Interviewer: The target is Colicin D immunity protein domain-containing protein, from Mycobacteriaceae: MSASLLDPTFLALLKNLDLFIAQEITPGEFETRFMQGNGKLLRQTMDGYKFSYDTYMNLFYVVDDYVEHPDLRTEPEGLGDDDLREAAVAARAGFNGELAALRLDAYGHPLTDFR

The starting antibody Fv, numbered sequentially along each chain: VH: EVQLVESGGGLVQPGGSLRLSCATSGFTRRSLSMSWVRQAPGKGLVWIGEVFKKFDYENYTPSLKDQFTISRDNAKNTLYLQMNSLRAEDTAVYYCTRDSLPNVPEQYIAMEYWGQGTLVTVSS VL: DIQMTQSPSSLSASVGDRVTITCRASQDARDRVNWYQQKPGKAPKLLIYYASNLQSGVPSRFSGSGSGTDFTFTISSLQPEDIATYYCQQSRSFVFTFGQGTKLEIK

In silico complex, binder last:
Amino acid sequence: MSASLLDPTFLALLKNLDLFIAQEITPGEFETRFMQGNGKLLRQTMDGYKFSYDTYMNLFYVVDDYVEHPDLRTEPEGLGDDDLREAAVAARAGFNGELAALRLDAYGHPLTDFR
Amino acid sequence: EVQLVESGGGLVQPGGSLRLSCATSGFTRRSLSMSWVRQAPGKGLVWIGEVFKKFDYENYTPSLKDQFTISRDNAKNTLYLQMNSLRAEDTAVYYCTRDSLPNVPEQYIAMEYWGQGTLVTVSS
Amino acid sequence: DIQMTQSPSSLSASVGDRVTITCRASQDARDRVNWYQQKPGKAPKLLIYYASNLQSGVPSRFSGSGSGTDFTFTISSLQPEDIATYYCQQSRSFVFTFGQGTKLEIK
């Protein structure tokens, strides 16, 4: 089995996206894990990472505006759980499309072992 | 009505420091990041950097990173620019700007809103 | 960082003329190039975002095109109120950069 070609921090993001989309972790737990990994990922995207800056940043901006507890959401500020999940689905699809264009699976393993 | 109002500009001696403020109001859409842009007299626009709503992270033009610090007070809807070790080439009009609001899943990153600017003059 | 090279630096044209301004990015910017108008003594105003999308309230005589490294901004029929300096700007990378500007004057 070929090793993943992805940086471990980015691979962790993909796994946390899948856990959140599958409802195996809460929206608040997803937010927490995202924020813990964010600083390194931002620097990597600045270094010309192969994946779209926009795909990452669309998700980043939604997490930045997300407010876990509904009574702390003030109009016009604060996104809810459904907004975060919609953004997670869109980000995962965007990353999958970019990985497939590189002939990689959903976690960055080569789709073919042949030349 | 959306407003961005810069203040705190003025005359400062070389080597000095200055803190600019940008008060914001009237936004009916979500706001994610705010930036500072400067323009020396008769010259072009130079992006300085940006800060985000709740992430403790700033992003800067690398050559300016050691001289400028951007911060944000979300409770007051105010953006700040701390400028240190000022030199004559830092003489400029300083604008605060706000990016277009994101739409899930797609967003457009462009400086949609601009203040009218505040002049900083660095002169001995 | 992606550097933006804008040309021409200045331009004189007559009312009614078609005006074209170009920007070249030092690296692939995809379609993440915006265009701004700055009238004398005023703050910049966003006209075009992401190469070709017209900002709300901007007259339809303004347009943009391009992708990758070559971008074009066009005024289809120049009006007297279009006296301004025009800037391109890339938002593909974290470090946003502007072209040096094109000063547009009416003959």
């Amino acid at each position: 089995m070929s090793a993943s070609l992805l940086d471990p921090t980015f691979l962790a993001l993909l796994k946390n996206l899948d856990l959140f989309i599958a409802q195996e972790i809460t929206p608040g737990e997803f937010e927490t894990r995202f924020m813990q990994g964010n600083g390194k990922l931002l620097r990597q995207t600045m270094d010309g990472y192969k994946f779209s800056y926009d795909t990452y940043m669309n998700l980043f901006y939604v997490v930045d505006d997300y407010v876990e507890h509904p009574d702390l959401r003030t109009e016009p500020e604060g996104l809810g759980d459904d907004d975060l999940r919609e953004a997670a689905v869109a980000a995962r699809a965007g990353f999958n499309g970019e990985l497939a264009a590189l002939r990689l699976d959903a976690y960055g393993h080569p789709l073919t072992d042949f030349r | 009505e959306v407003q961005l109002v810069e203040s705190g500009g003025g005359l400062v001696q070389p080597g000095g420091s200055l803190r600019l403020s940008c008060a914001t109001s009237g936004f009916t859409r979500r706001s994610l990041s705010m930036s500072w842009v400067r323009q020396a007299p008769g010259k072009g626009l130079v992006w300085i950097g940006e800060v985000f709503k709740k992430f403790d992270y700033e992003n800067y033009t690398p050559s300016l990173k050691d001289q400028f610090t951007i911060s944000r007070d979300n409770a007051k809807n105010t953006l700040y620019l701390q400028m240190n070790s000022l030199r004559a080439e830092d003489t400029a009009v300083y604008y605060c700007t706000r990016d277009s609001l994101p739409n899930v899943p797609e967003q457009y990153i462009a400086m949609e809103y601009w203040g009218q600017g505040t002049l900083v003059t660095v002169s001995s | 960082d992606i550097q933006m090279t804008q040309s021409p630096s200045s331009l004189s044209a007559s009312v009614g003329d078609r005006v074209t301004i170009t920007c070249r990015a030092s690296q692939d910017a995809r379609d993440r190039v915006n265009w701004y108008q700055q009238k004398p003594g005023k703050a910049p105003k966003l006209l075009i975002y992401y190469a070709s999308n017209l900002q709300s309230g901007v007259p339809s005589r303004f347009s943009g095109s391009g992708s990758g490294t070559d971008f074009t901004f066009t005024i289809s029929s120049l009006q007297p109120e279009d006296i301004a300096t025009y800037y391109c700007q890339q938002s593909r990378s974290f470090v946003f950069t502007f072209g040096q500007g094109t000063k547009l004057e009416i003959k």

Designer: All structures and outcomes here are computed, and none has been checked by experiment.

Interviewer: The first mutant is heavy Phe55→Tyr/light Arg32→Tyr. Phe55, in CDR-H2, nestles among target Phe34, Met35, Phe60 and Val63, while Arg32, in CDR-L1, forms a salt bridge with target Asp54. How does it fare?

Designer: It ranks worse than the start, with no reliable pose. A hydroxyl may suit that greasy patch poorly, and tyrosine cannot keep the salt bridge; either could be responsible.

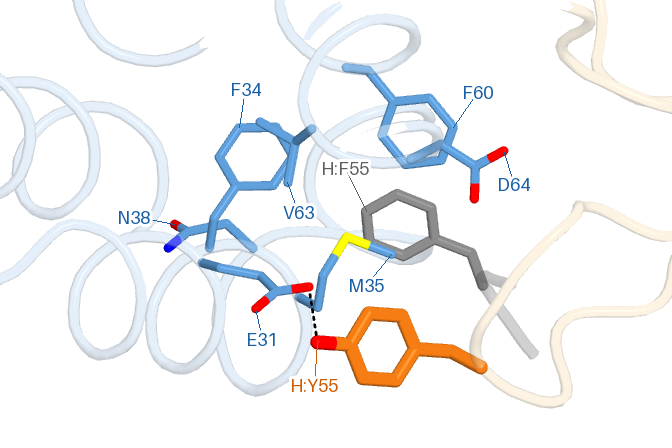
Heavy Phe55→Tyr near target Phe34, Met35 and Phe60, with the old side chain gray, the new one orange and target residues blue. Each close-up shows one of several predicted models, with close polar atoms joined by dashes; the description keeps to bonds found in a majority of the models.

Interviewer: What about heavy Val104→Ile/Gln107→Phe, in CDR-H3? Val104 touches target Val62, Glu86 and Ala87; Gln107 hydrogen-bonds to target Asn58 and lies against Tyr61.

Designer: Computed binding goes up sharply, making this the current lead. Ile104 meets target Val62 and Leu79. Phe107 contacts target Tyr61 and Val62, with a backbone hydrogen bond to Asn58. Together they probably cover this hydrophobic surface better.

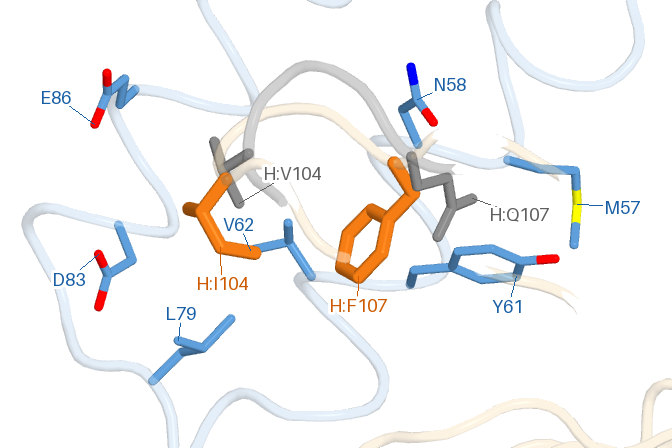
Heavy Val104→Ile/Gln107→Phe beside target Asn58, Tyr61, Val62 and Leu79.

Interviewer: Next is heavy Phe52→Asn/Pro105→Ile. Phe52 rests on target Met57, Phe60 and Tyr61, and Pro105 on target Glu86, Ala87 and Ala90.

Designer: The calculation strongly disfavors it and finds no convincing placement. Lost aromatic packing or an altered CDR-H3 shape could explain that.

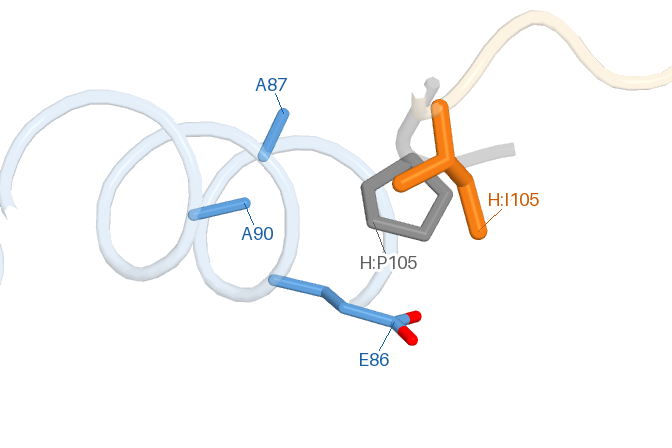
Heavy Pro105→Ile, overlaid on the earlier pose, near target Glu86, Ala87 and Ala90.

Interviewer: And light Arg32→His/Phe94→Pro? Arg32 pairs with target Asp54, and Phe94, in CDR-L3, contacts target Arg43, Asp47, Tyr53 and Met57.

Designer: That ranks far worse, and the pose is uncertain. Mostly neutral histidine is a poor partner for aspartate, and proline may distort the loop while removing a broad contact.

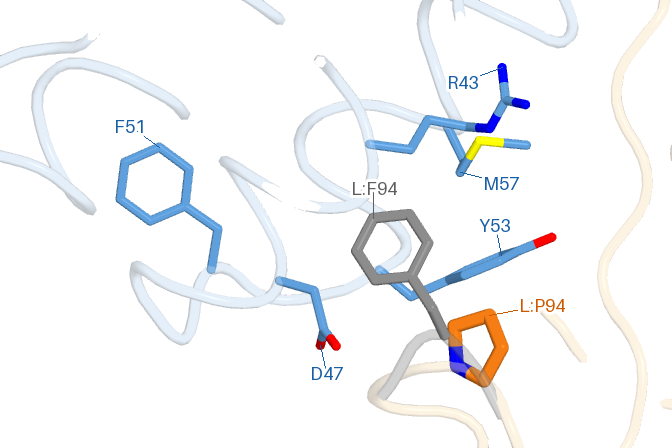
Light Phe94→Pro, overlaid on the earlier pose, near target Arg43, Asp47, Tyr53 and Met57.

Interviewer: Take heavy Ile109→Arg/light Phe94→Asn. Ile109 sits against target Tyr53 and Tyr61, and Phe94 shares that Tyr53 contact.

Designer: It is expected to hurt. Arg109 hydrogen-bonds to target Tyr61, but Asn94 only grazes target Asp47 and Tyr53. The new bond apparently cannot repay the lost packing.

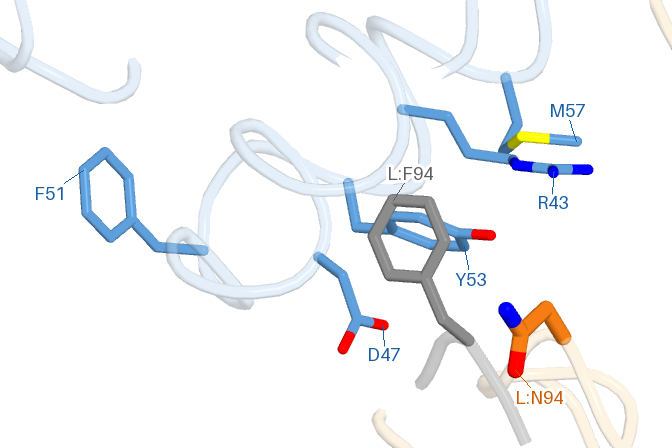
Light Phe94→Asn beside target Arg43, Asp47, Tyr53 and Met57.

Interviewer: How about heavy Thr28→Asn/Phe55→Ile? Thr28, in CDR-H1, just brushes target Pro76, while Phe55 occupies the patch around target Phe34.

Designer: Computed binding drops steeply, with no dependable pose. I suspect branched isoleucine cannot fill the ring's place, though Asn28 may contribute.

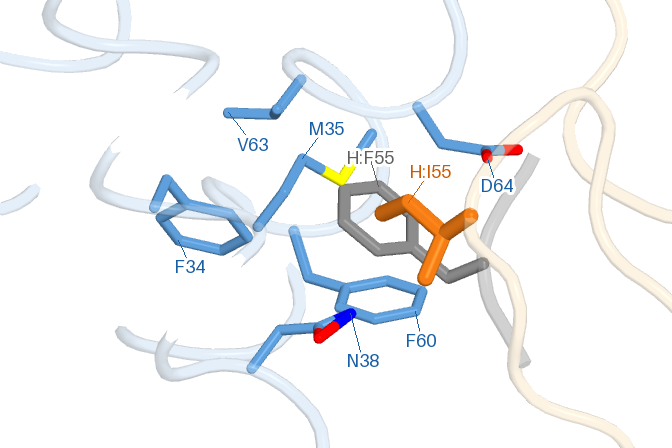
Heavy Phe55→Ile among target Phe34, Met35, Phe60 and Val63.

Interviewer: Light Phe96→Ala comes alone. This CDR-L3 ring lies against target Tyr53.

Designer: It is predicted to be very damaging, and the antibody no longer docks convincingly. The ring probably matters for that contact, or for supporting the neighboring loops.

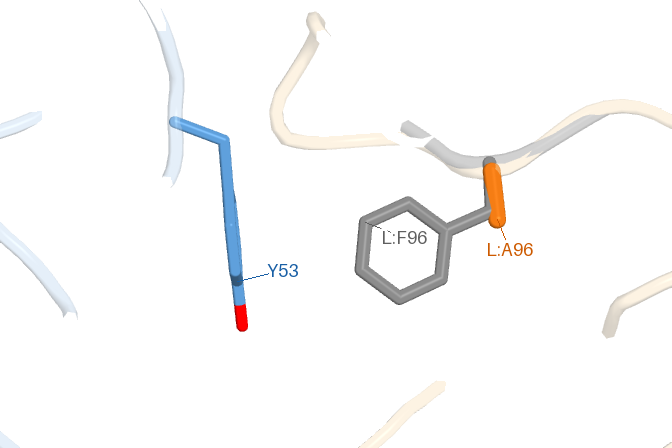
Light Phe96→Ala, overlaid on the earlier pose, near target Tyr53.

Interviewer: Consider heavy Glu50→Ser/Phe107→Ser. Glu50 hydrogen-bonds to target Tyr53, and Phe107 covers target Asn58, Tyr61 and Val62.

Designer: This ranks much worse, without a trustworthy pose. Serine is probably too short for either job, but the two effects cannot be separated.

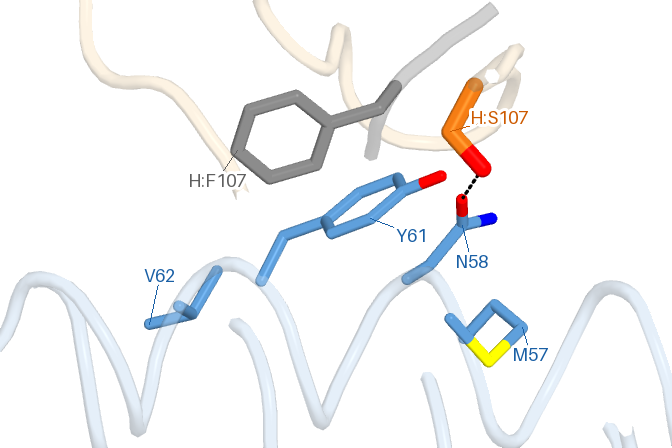
Heavy Phe107→Ser near target Asn58, Tyr61 and Val62.

Interviewer: What does light Phe96→Asn do to the ring's contact with target Tyr53?

Designer: Computed binding goes down, though less than with alanine. Asn96 makes no lasting target contact, and heavy Ser31 loses its backbone hydrogen bond to target Asp65. Both replacements suggest that aromatic bulk is useful here.

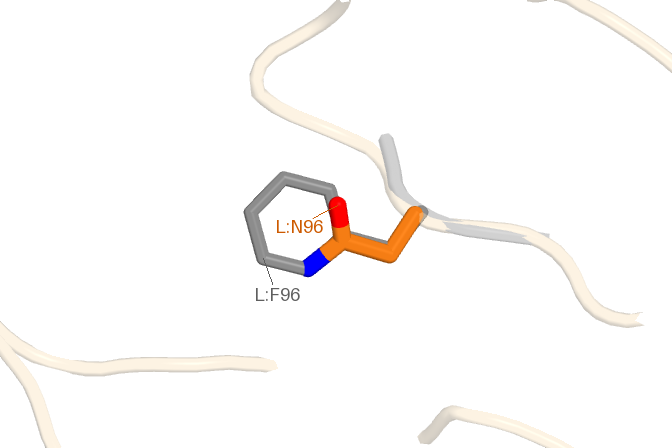
Light Phe96→Asn, with the old binder overlaid on the new pose and no target residue close enough to draw.

Interviewer: Then heavy Phe55→Met/light Phe96→Ala, replacing the rings that meet target Phe34 and Tyr53, respectively?

Designer: It is heavily disfavored, with no settled pose. Ala96 does that by itself, so we learn little about methionine.

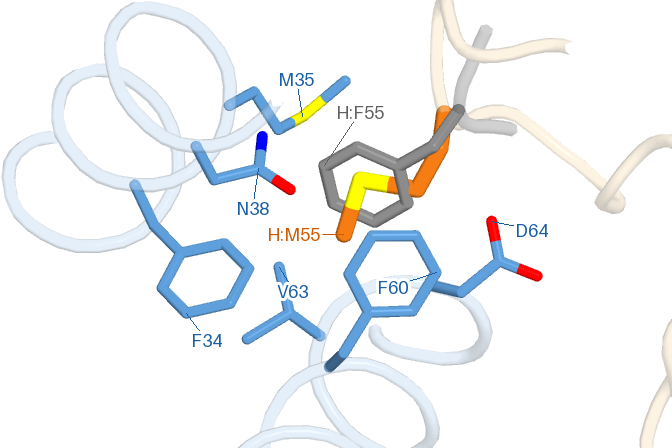
Heavy Phe55→Met among target Phe34, Met35, Phe60 and Val63.

Interviewer: Now heavy Arg30→Gly/light Arg92→Gly. Arg30 skims target Asp65 and Pro76. Arg92 touches target Ser52 and hydrogen-bonds to the backbone of target Lys50 and Tyr53.

Designer: The pair ranks better and becomes the current lead. Both glycines make only faint contact. Elsewhere, heavy Glu50 gains a salt bridge to target Arg43 and light Ser93 a hydrogen bond to target Asp47, though some other contacts disappear. Removing long side chains may let the antibody settle differently.

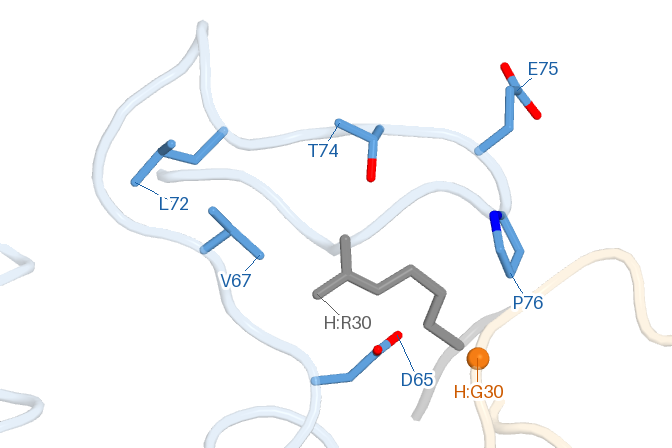
Heavy Arg30→Gly near target Asp65 and Pro76.

Interviewer: What of heavy Phe55→Val/light Phe94→Gln? Phe55 keeps its hydrophobic patch, and Phe94 now lies along target Lys40, Arg43, Gln44 and Asp47.

Designer: Those are expected to hurt badly, and no credible pose emerges. Valine probably underfills the patch, while glutamine lacks a flat face for those side chains to rest on.

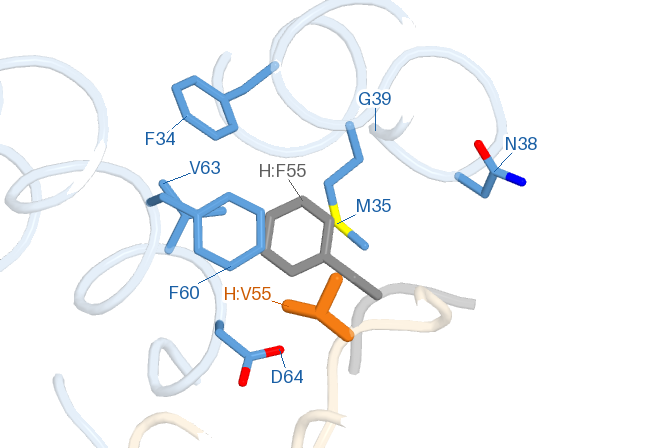
Heavy Phe55→Val, overlaid on the earlier pose, among target Phe34, Met35 and Phe60.

Interviewer: And heavy Pro105→Thr? In the current lead, this proline has no persistent target contact.

Designer: The mutant ranks worse. Threonine makes none either, yet the links from heavy Glu50 to target Arg43 and light Ser93 to target Asp47 vanish. Direct contacts don't explain this; proline may hold CDR-H3 in shape.

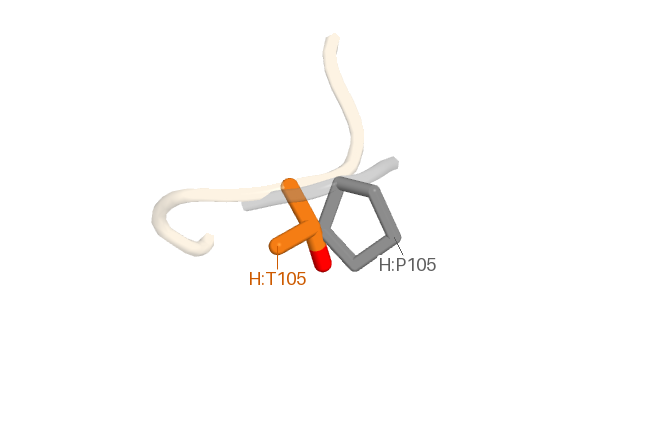
Heavy Pro105→Thr, with no target residue close enough to draw.

Interviewer: How does heavy Lys53→Arg compare? The lysine forms a salt bridge with target Asp65, and its backbone hydrogen-bonds to target Asp64.

Designer: The calculation favors it, so it becomes the current lead. Arginine keeps both interactions and adds a hydrogen bond to the backbone of target Pro76. Its broad guanidinium group can plausibly serve two partners at once.

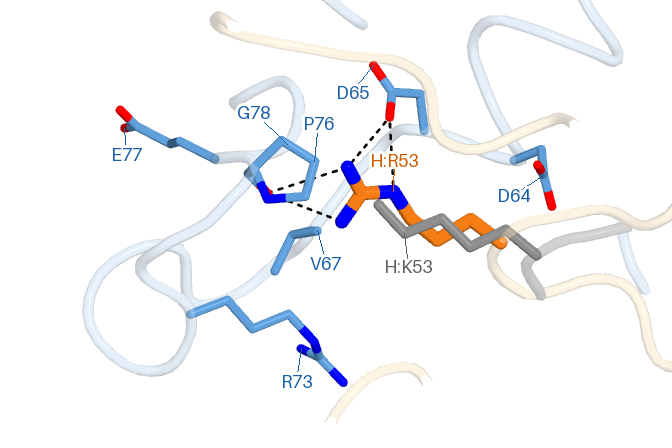
Heavy Lys53→Arg beside target Asp64, Asp65 and Pro76.

Interviewer: Consider heavy Phe55→Glu/light Phe94→Thr. Phe55 still sits among target Phe34, Met35 and Phe60, while Phe94 leans on target Arg43.

Designer: Predicted binding falls a long way, and the placement becomes unreliable. A negative charge in a hydrophobic patch beside target Asp64 is probably costly, and threonine offers less packing surface.

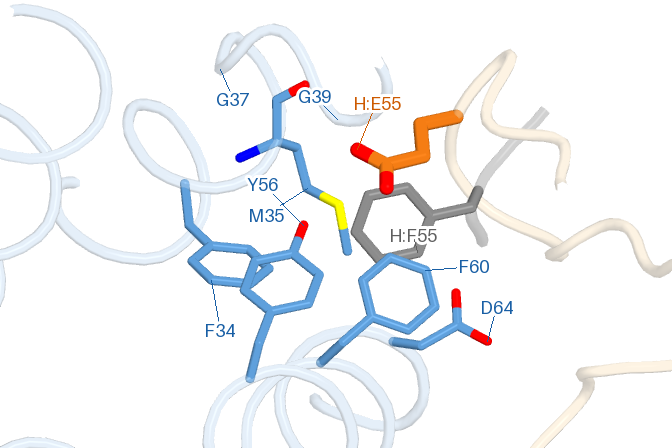
Heavy Phe55→Glu near target Phe34, Met35, Phe60 and Asp64.

Interviewer: What about heavy Leu32→Gly? This CDR-H1 leucine rests against target Pro76.

Designer: It ranks far worse. Gly32 merely brushes target Asp65. Heavy Ser31 gains a hydrogen bond to that aspartate, but heavy Asp56 loses its backbone bond to target Asn38. Glycine likely both removes packing and loosens the loop.

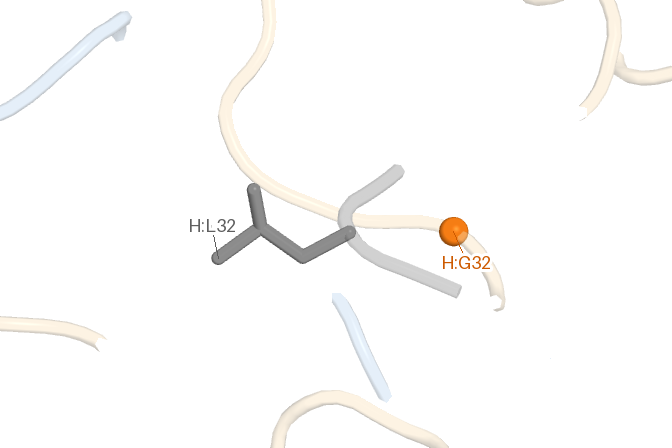
Heavy Leu32→Gly, with the old binder overlaid on the new pose and no target residue close enough to draw.

Interviewer: Which design comes out best overall?

Designer: The one carrying heavy Arg30→Gly/Lys53→Arg/Val104→Ile/Gln107→Phe and light Arg92→Gly. It ranks far better than the start, with a confidently predicted interface.

Its sequence: VH: EVQLVESGGGLVQPGGSLRLSCATSGFTRGSLSMSWVRQAPGKGLVWIGEVFRKFDYENYTPSLKDQFTISRDNAKNTLYLQMNSLRAEDTAVYYCTRDSLPNIPEFYIAMEYWGQGTLVTVSS VL: DIQMTQSPSSLSASVGDRVTITCRASQDARDRVNWYQQKPGKAPKLLIYYASNLQSGVPSRFSGSGSGTDFTFTISSLQPEDIATYYCQQSGSFVFTFGQGTKLEIK

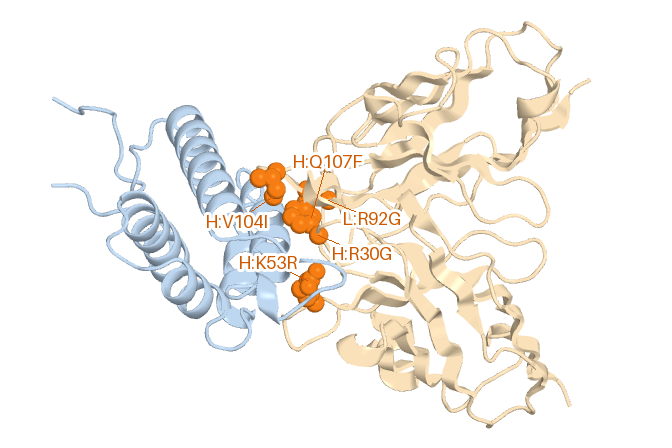
The whole final complex, with the target pale blue, the binder pale orange and side chains that differ from the start as orange spheres.

Interviewer: So what does this target want from a binder?

Designer: The predictions favor hydrophobic packing bordered by positive charges. Heavy Phe55 fills the patch at target Phe34, Met35, Phe60 and Val63, with heavy Phe52 alongside. Heavy Ile104, Phe107 and Ile109 cover target Met57, Tyr61, Val62 and Leu79. For the acidic residues, heavy Arg53 pairs with target Asp65, heavy Lys54 with target Glu31, and light Arg32 with target Asp54.

They also favor keeping heavy Leu32, heavy Pro105 and light Phe96, whose lone substitutions all rank worse, and shrinking heavy 30 and light 92 together to glycine. Mutants replacing the rings at heavy 55 or light 94 are consistently disfavored, although neither is ever changed alone. Above all, the predictions argue against trading the interface's phenylalanines for small, polar or charged side chains.